Student: The target is methionyl-tRNA formyltransferase from Eubacteriales.

Target sequence: MDFQKNEVTALRIVFMGTPEFAVPSLEMLVREGYEVVTVVTQPDKPKGRGKKTAMPPVKEFAIKNNIEVLQPSKVKTPEFVNAIRDLKPDLLVTAAYGKILPQDVLDIPPYGA

Starting minibinder: QDAAFRAMKAAIKKYRKPARFLIELAEYEEGEESEISAKRGASRSLRDASGRIYELRFRAKDGNGEVSRLSAKFKSKEELLDFFKALLKAL

Computed backbone of the complex, before any changes:
Amino acid sequence: MDFQKNEVTALRIVFMGTPEFAVPSLEMLVREGYEVVTVVTQPDKPKGRGKKTAMPPVKEFAIKNNIEVLQPSKVKTPEFVNAIRDLKPDLLVTAAYGKILPQDVLDIPPYGA
Amino acid sequence: QDAAFRAMKAAIKKYRKPARFLIELAEYEEGEESEISAKRGASRSLRDASGRIYELRFRAKDGNGEVSRLSAKFKSKEELLDFFKALLKAL
Repeated sequence: MDFQKNEVTALRIVFMGTPEFAVPSLEMLVREGYEVVTVVTQPDKPKGRGKKTAMPPVKEFAIKNNIEVLQPSKVKTPEFVNAIRDLKPDLLVTAAYGKILPQDVLDIPPYGA
Repeated sequence: QDAAFRAMKAAIKKYRKPARFLIELAEYEEGEESEISAKRGASRSLRDASGRIYELRFRAKDGNGEVSRLSAKFKSKEELLDFFKALLKAL
């Protein structure tokens, strides 16, 4: 068993995406050894008639790869902003997430004041 | 696209810490983004869109605000992903 070096920069990445379009980008990040600390995606939606629900494709990938998932119903809240800030991300990546991120999230510095 | 890549690398070097970076990946039909004037013919079709566009948008911010905003467009998902992968190595 060969231990593969993960000497890519030690970036803490928060990935925000929902549909199939977003999955190849998230998969590439994981395969290249980047640290995706959390995936943010839309809530699960009822699919068709009945009791069946469908998780977003990004959530499905994250679960299979043991990546923490956040599914906020609202993103313009202090609770969500603080949750992202506490993750101390170095990089935010979005790919068809489906909500407009508040400026407070976009302004999180890598090193706080 | 080579020029956009070089510009993004330069911004990363120049503003490395304390700057924070945001990368946005998008897909859309070409006419869908730029058809403000199409409102005069809103009942008409916009089928003249030339095809699907894939875009990487790059923003850098520091404590004083946004210090860089750049983008690159591609005609295939594969080109977008290759560009993104190469850009990540510069971070």

Tutor: All structures here, and all gains, losses or ties in binding, are computed rather than measured.

Student: Does the binder hold the target more firmly with F21->L/L25->R/L81->A/F84->L?

Tutor: No, far less firmly in the prediction, so the starting design remains the current lead. Binder L25 lies against target F21 and A95, while binder L81 and F84 cover the target helix from P24 to L29. The variant cannot be placed reliably. Adding charge and shrinking side chains probably spoils this hydrophobic fit.

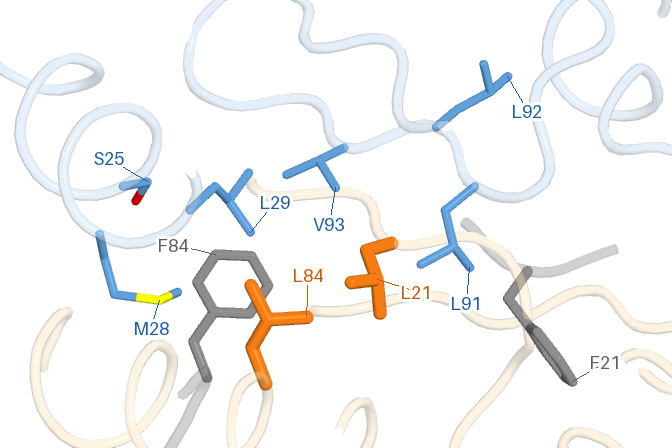
Binder edits F84->L/F21->L near target M28, L29 and L92, with old side chains gray, new ones orange and target residues blue. Only one of the repeated predictions is pictured each time, with dashes for its possible hydrogen bonds; some don't hold up in repeat predictions, and the text doesn't count them.

Student: What happens if we go with A26->G/L81->R/L88->F/L91->M?

Tutor: Predicted binding gets weaker. Binder F88 reaches target I13 and L91 but leaves M28, and binder R81 gives up target S25 while hydrogen bonding to the F21 backbone. Binder M91 loses target L11. The lost packing may outweigh the gains.

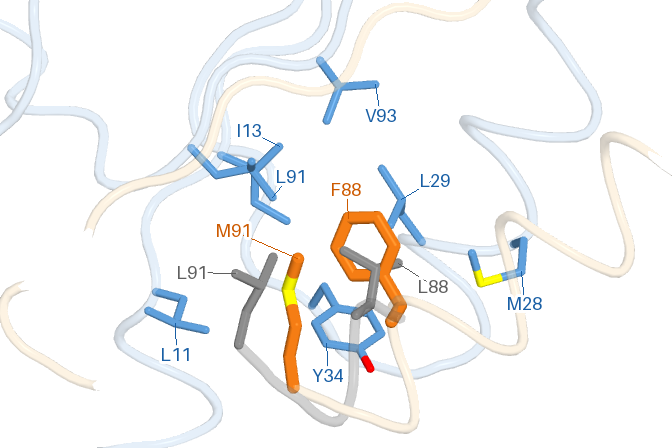
Binder edits L88->F/L91->M near target L11, I13, M28 and Y34.

Student: Would you expect P18->L/R20->S/K73->F/K77->Q to loosen the hold?

Tutor: No, the modelled hold tightens, and this becomes the current lead. Binder K77 only grazes target F21, whereas Q77 hydrogen bonds to its backbone and rests against both it and P24. Binder S20 pairs with the backbone of target I108, replacing arginine's bond to L106. These small or neutral polar residues plausibly suit exposed backbone. Binder L18 and F73 make little or no contact, though no edit is isolated.

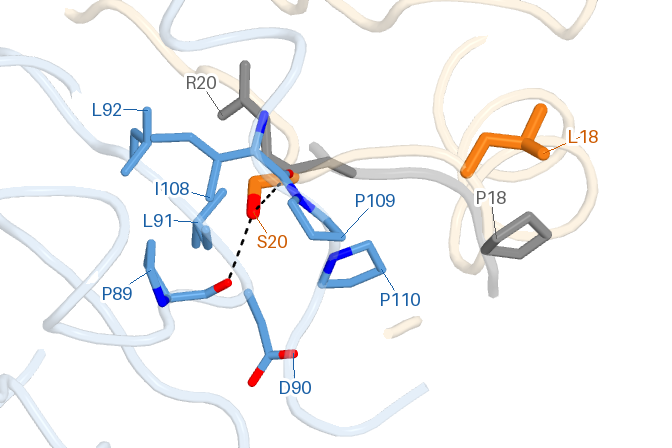
Binder edits R20->S/P18->L near target I108, P109 and P110.

Student: Could you check whether L22->V/A26->R gives the target a stronger partner?

Tutor: No, about an equivalent one by prediction, so neither edit is kept. Valine, a good strand residue, preserves the leucine's contacts with target L92 and L106. Binder position 26 merely brushes target F21 either way. A new salt bridge from binder R59 to target D107 brings no evident net benefit.

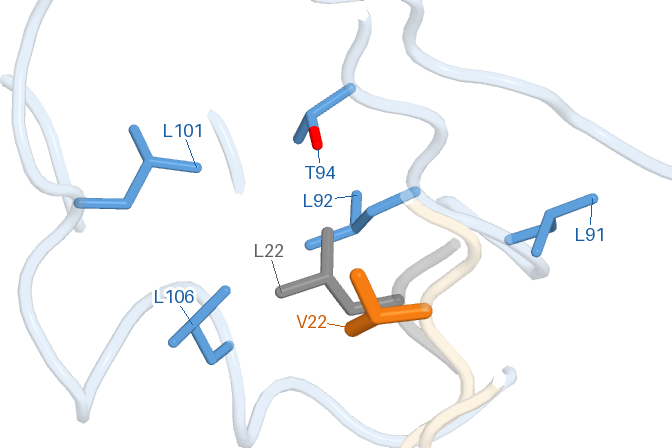
Binder edit L22->V near target L92, T94 and L106.

Student: I'm curious whether L18->V/S68->F leaves the target bound more firmly.

Tutor: Yes, more firmly as modelled, and both edits join the current lead. Binder position 18 moves its faint contact from target P109 and P110 to Y111 and G112, while binder 68 stays off the interface. Binder A19 and D62 gain backbone hydrogen bonds to target G112 and Y111 respectively, and binder S20 settles against target P109. The benefit may be indirect, through better seating of the binder loop.

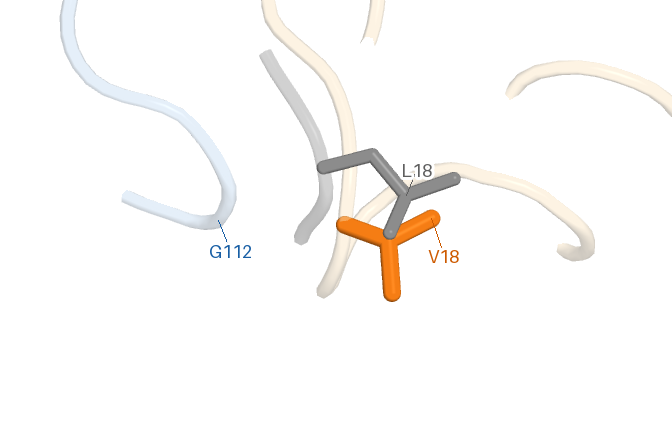
Binder edit L18->V near target G112, with the old binder overlaid on the new pose.

Student: What does L81->D/L91->F do to binding?

Tutor: It is predicted to weaken. Binder D81 hydrogen bonds to target S25 but loses P24, and binder F91 keeps target L11 but loses target L91. Binder L88 also leaves target M28. A polar bond seems a poor exchange for that nonpolar packing.

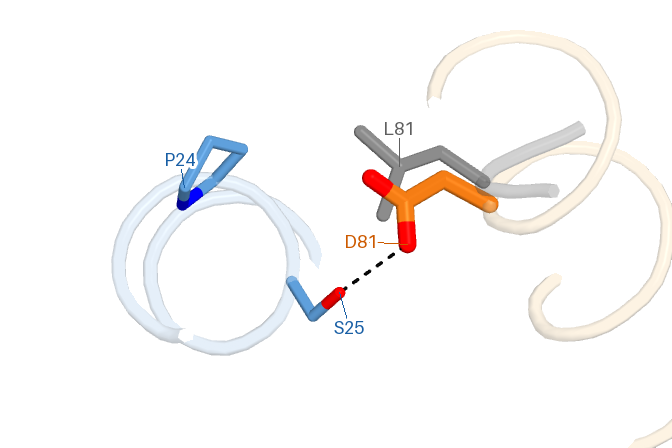
Binder edit L81->D near target P24 and S25.

Student: Would S20->A/F21->W loosen the binder's grip?

Tutor: Yes, the computed grip loosens. Binder W21 gains backbone bonds with target D90 and L92, and binder A20 with target I108. But the binder shifts, losing its bonds to target Y111 and G112 and the contact between its L80 and target F21. The local gains apparently cost more elsewhere.

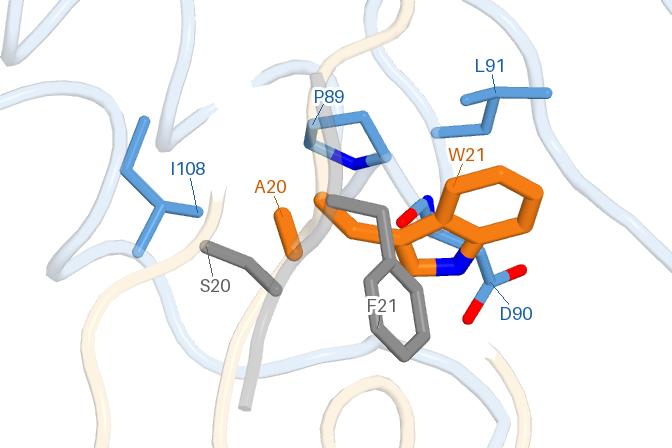
Binder edits S20->A/F21->W near target D90, L91 and I108, with the old binder overlaid on the new pose.

Student: Does Y54->R/L91->V make a stronger partner than the current lead?

Tutor: No, the prediction is a weaker one. Binder Y54 lies against target F21, which arginine hardly touches. The shorter binder V91 retains target L11 but not target L91. Either loss of nonpolar contact could be responsible.

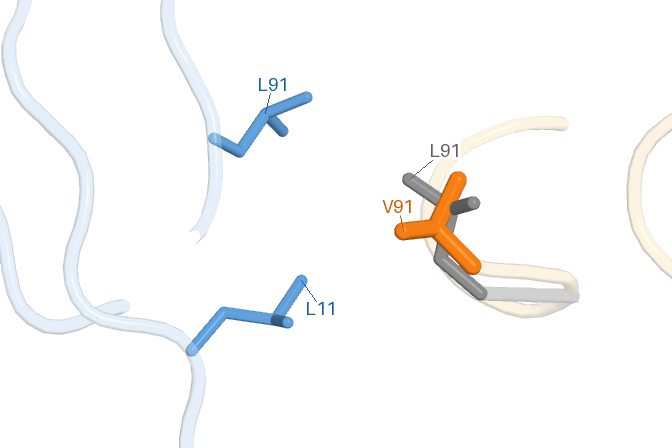
Binder edit L91->V near target L11 and L91.

Student: Is the target held more firmly after V18->I/E24->N?

Tutor: No, it is modelled as far less firmly held. Binder N24 gains a hydrogen bond to target T94, and binder I18 only skims target Y111. The bonds from binder A19 and D62 to target G112 and Y111 disappear. That may contribute, but with other bonds forming, the contacts don't fully explain so large a drop.

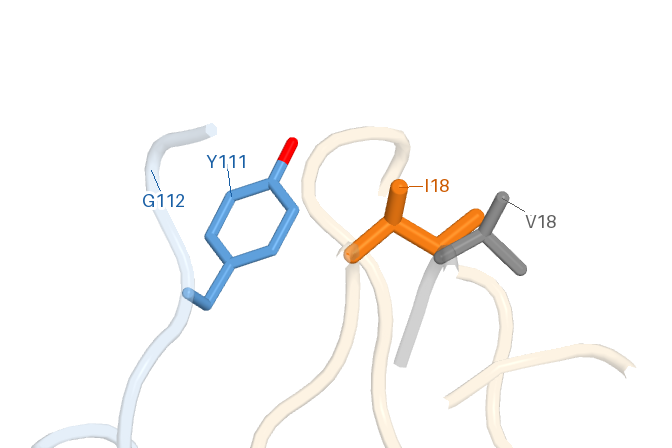
Binder edit V18->I near target Y111 and G112.

Student: What happens with S20->G/L88->D?

Tutor: Expected binding gets much weaker, and no dependable arrangement of the complex emerges. Binder L88 normally meets target M28 and Y34, where a carboxylate would be costly to bury. Glycine may also slacken the binder strand beside target P109.

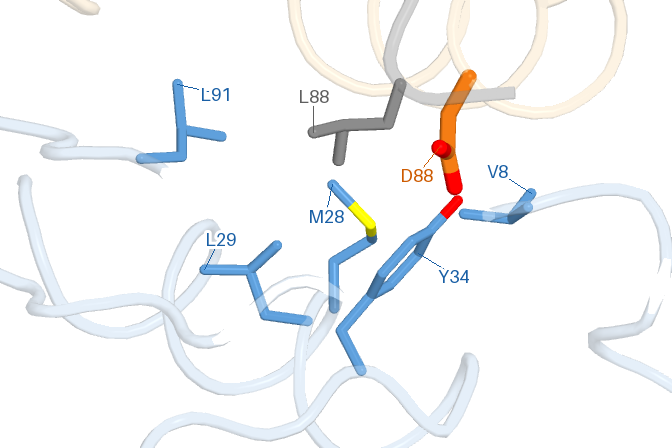
Binder edit L88->D near target M28, L29 and Y34, overlaid on the earlier pose.

Student: Should A19->Y/I23->E/K85->H/K89->L loosen the hold?

Tutor: Yes, the predicted hold loosens greatly, leaving the binder's position uncertain. In the current lead, binder I23 pairs with the backbone of target L92 and T94, and binder K85 forms a salt bridge with target E32. Glutamate could disturb that pairing, histidine probably forfeits the bridge, and tyrosine might crowd target G112.

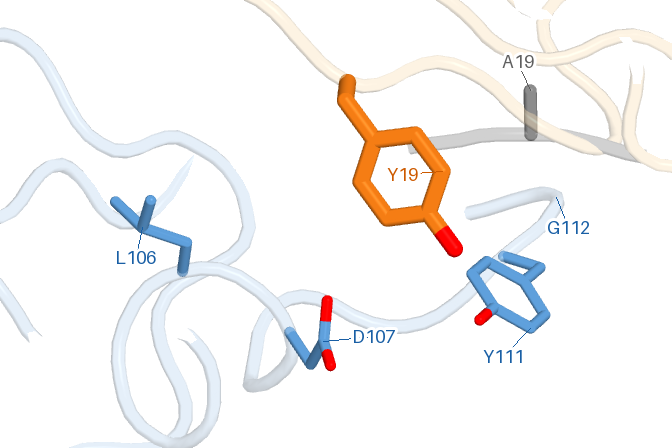
Binder edit A19->Y near target Y111 and G112, overlaid on the earlier pose.

Student: Could A19->P/L22->F give the target a stronger partner?

Tutor: No, a far weaker one as computed. Binder P19 keeps the backbone bond to target G112, and binder F22 adds target T94 to L92 and L106, though binder D62 loses target Y111. These modest changes leave the size of the loss unexplained; proline's rigidity or phenylalanine's bulk might introduce strain.

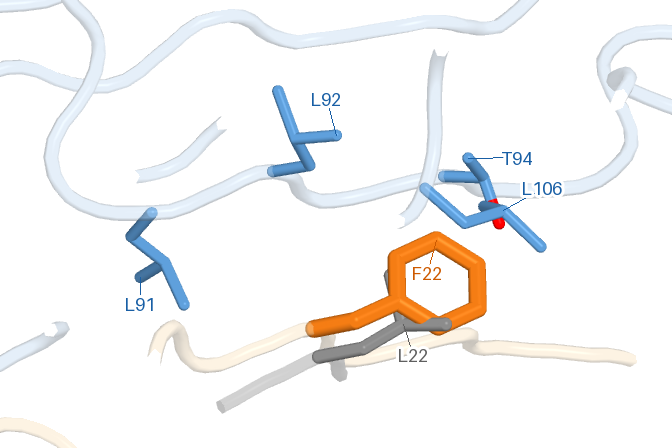
Binder edit L22->F near target L92, T94 and L106.

Student: I wonder whether A19->K/A26->F/L80->A/L81->I binds more firmly.

Tutor: No, much less firmly by prediction. Binder I81 adds target M28, but binder A80 no longer reaches target F21, and binder F26 scarcely touches that ring. The bonds to target G112 and Y111 also go, so this step probably harms two separate patches.

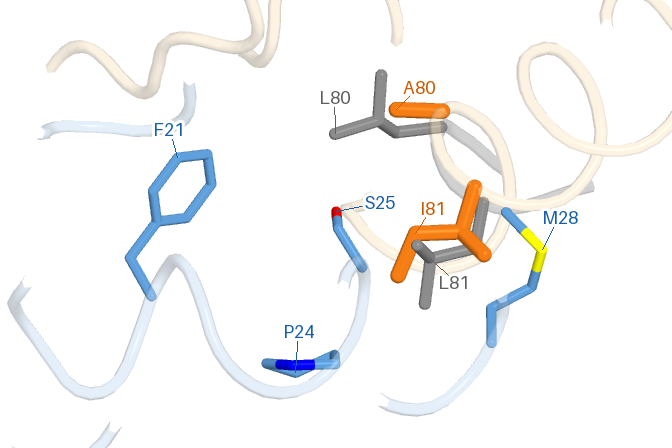
Binder edits L81->I/L80->A near target F21, P24, S25 and M28.

Student: How does binding respond to S34->E/L46->H/G63->E/Q77->K?

Tutor: It weakens in the model. Restoring lysine at binder 77 keeps contact with target F21 but loses the hydrogen bond and the packing against P24, which supports a role for glutamine. The other new side chains make no lasting contact, yet binder A19 loses target G112 and binder L22 loses target L106, so the reversal may not act alone.

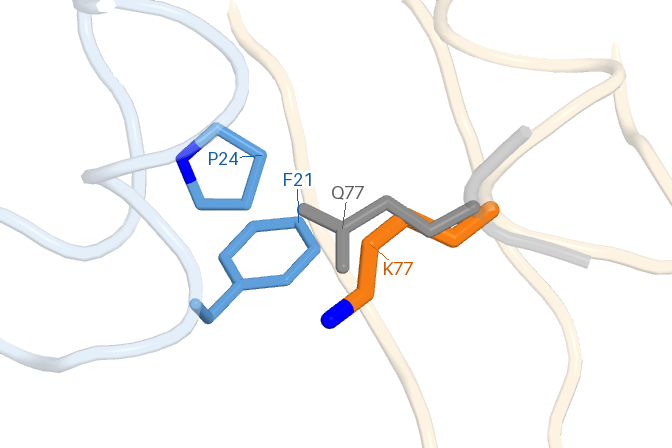
Binder edit Q77->K near target F21 and P24.

Student: Would you expect a looser hold from L22->K/Q77->M/L80->F/F84->R?

Tutor: Yes, a far looser one is predicted, with no trustworthy placement. Binder L22 sits against target L92 and L106, and binder F84 against target M28, L29 and V93. Pushing positive charges into both greasy patches is a likely cause, and methionine also lacks glutamine's hydrogen-bonding amide.

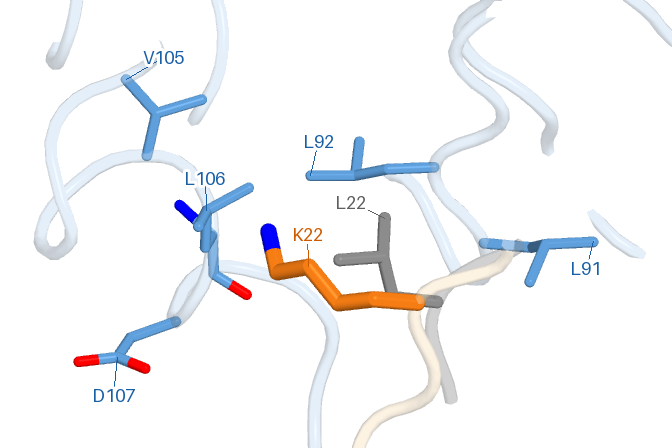
Binder edit L22->K near target L92 and L106, overlaid on the earlier pose.

Student: Can you check whether E24->Q/L25->N/G63->T/L88->M makes a stronger partner?

Tutor: It makes a much weaker one in the prediction. Binder N25 still touches target F21 but loses A95 and the backbone bond to T94, while binder M88 leaves target M28. The binder shifts, with its A19 pairing to target L92 instead of G112, which suggests the strand has slipped out of register.

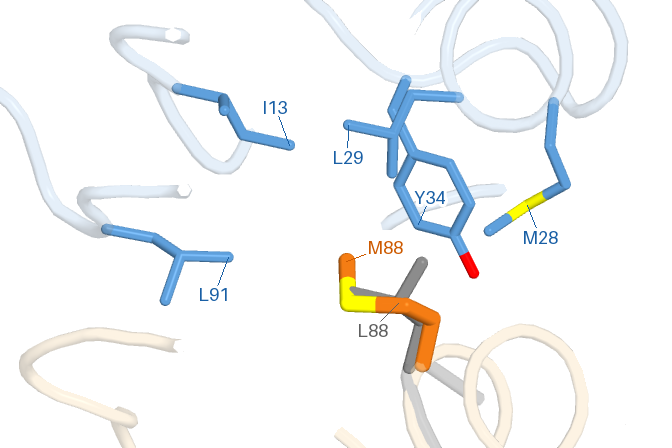
Binder edit L88->M near target M28, L29, Y34 and L91.

Student: Does A19->S/S20->I/K61->E/F84->D leave the target more firmly bound?

Tutor: No, far less firmly as modelled. Binder E61 puts a like charge beside target D107, where lysine makes a salt bridge. Binder D84 keeps target M28 but loses L29 and V93. Binder I20 packs widely in a shifted pose, but binder S19 loses target G112. Repulsion and lost hydrophobic cover probably dominate.

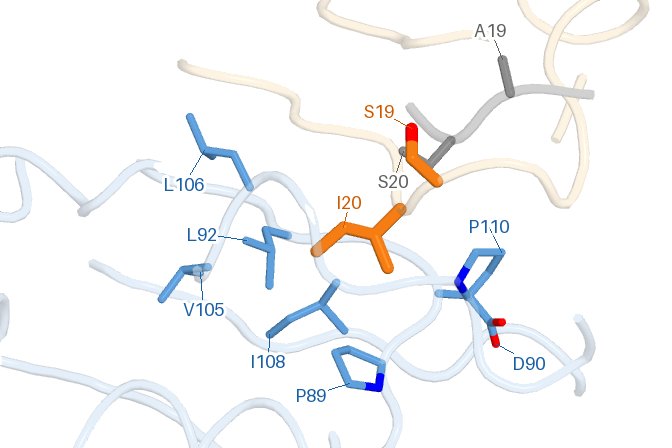
Binder edits S20->I/A19->S near target P89, D90, L92, I108 and P110.

Student: Which design comes out best overall?

Tutor: The one carrying P18->V/R20->S/S68->F/K73->F/K77->Q. It is predicted to bind far better than the start, with a confidently modelled interface.

Its sequence: QDAAFRAMKAAIKKYRKVASFLIELAEYEEGEESEISAKRGASRSLRDASGRIYELRFRAKDGNGEVFRLSAFFKSQEELLDFFKALLKAL

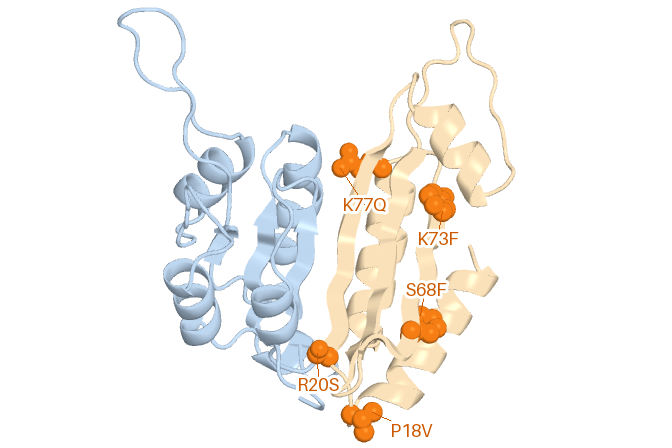
The whole final complex, with the target pale blue, the binder pale orange and side chains that differ from the start as orange spheres.

Student: What does this target want from a binder?

Tutor: The predictions favor a binder strand whose I23 and L25 pair with the target backbone at L92 and T94, with a moderate aliphatic residue such as leucine or valine at binder 22. They favor hydrophobic cover from binder L25, Y54 and L80 around target F21, from binder L81, F84 and L88 along target P24 to Y34, and from binder L91 at target L11.

Around that core, they favor glutamine at binder 77, lysines at binder 61 and 85 facing target D107 and E32, and compact binder residues V18, A19 and S20, with backbone bonds to target Y111 and G112 intact. They argue against charging or trimming the hydrophobic cover, placing an acid beside target D107, and adding bulk that shifts the strand. Because every step combines edits, these preferences for individual positions remain inferences.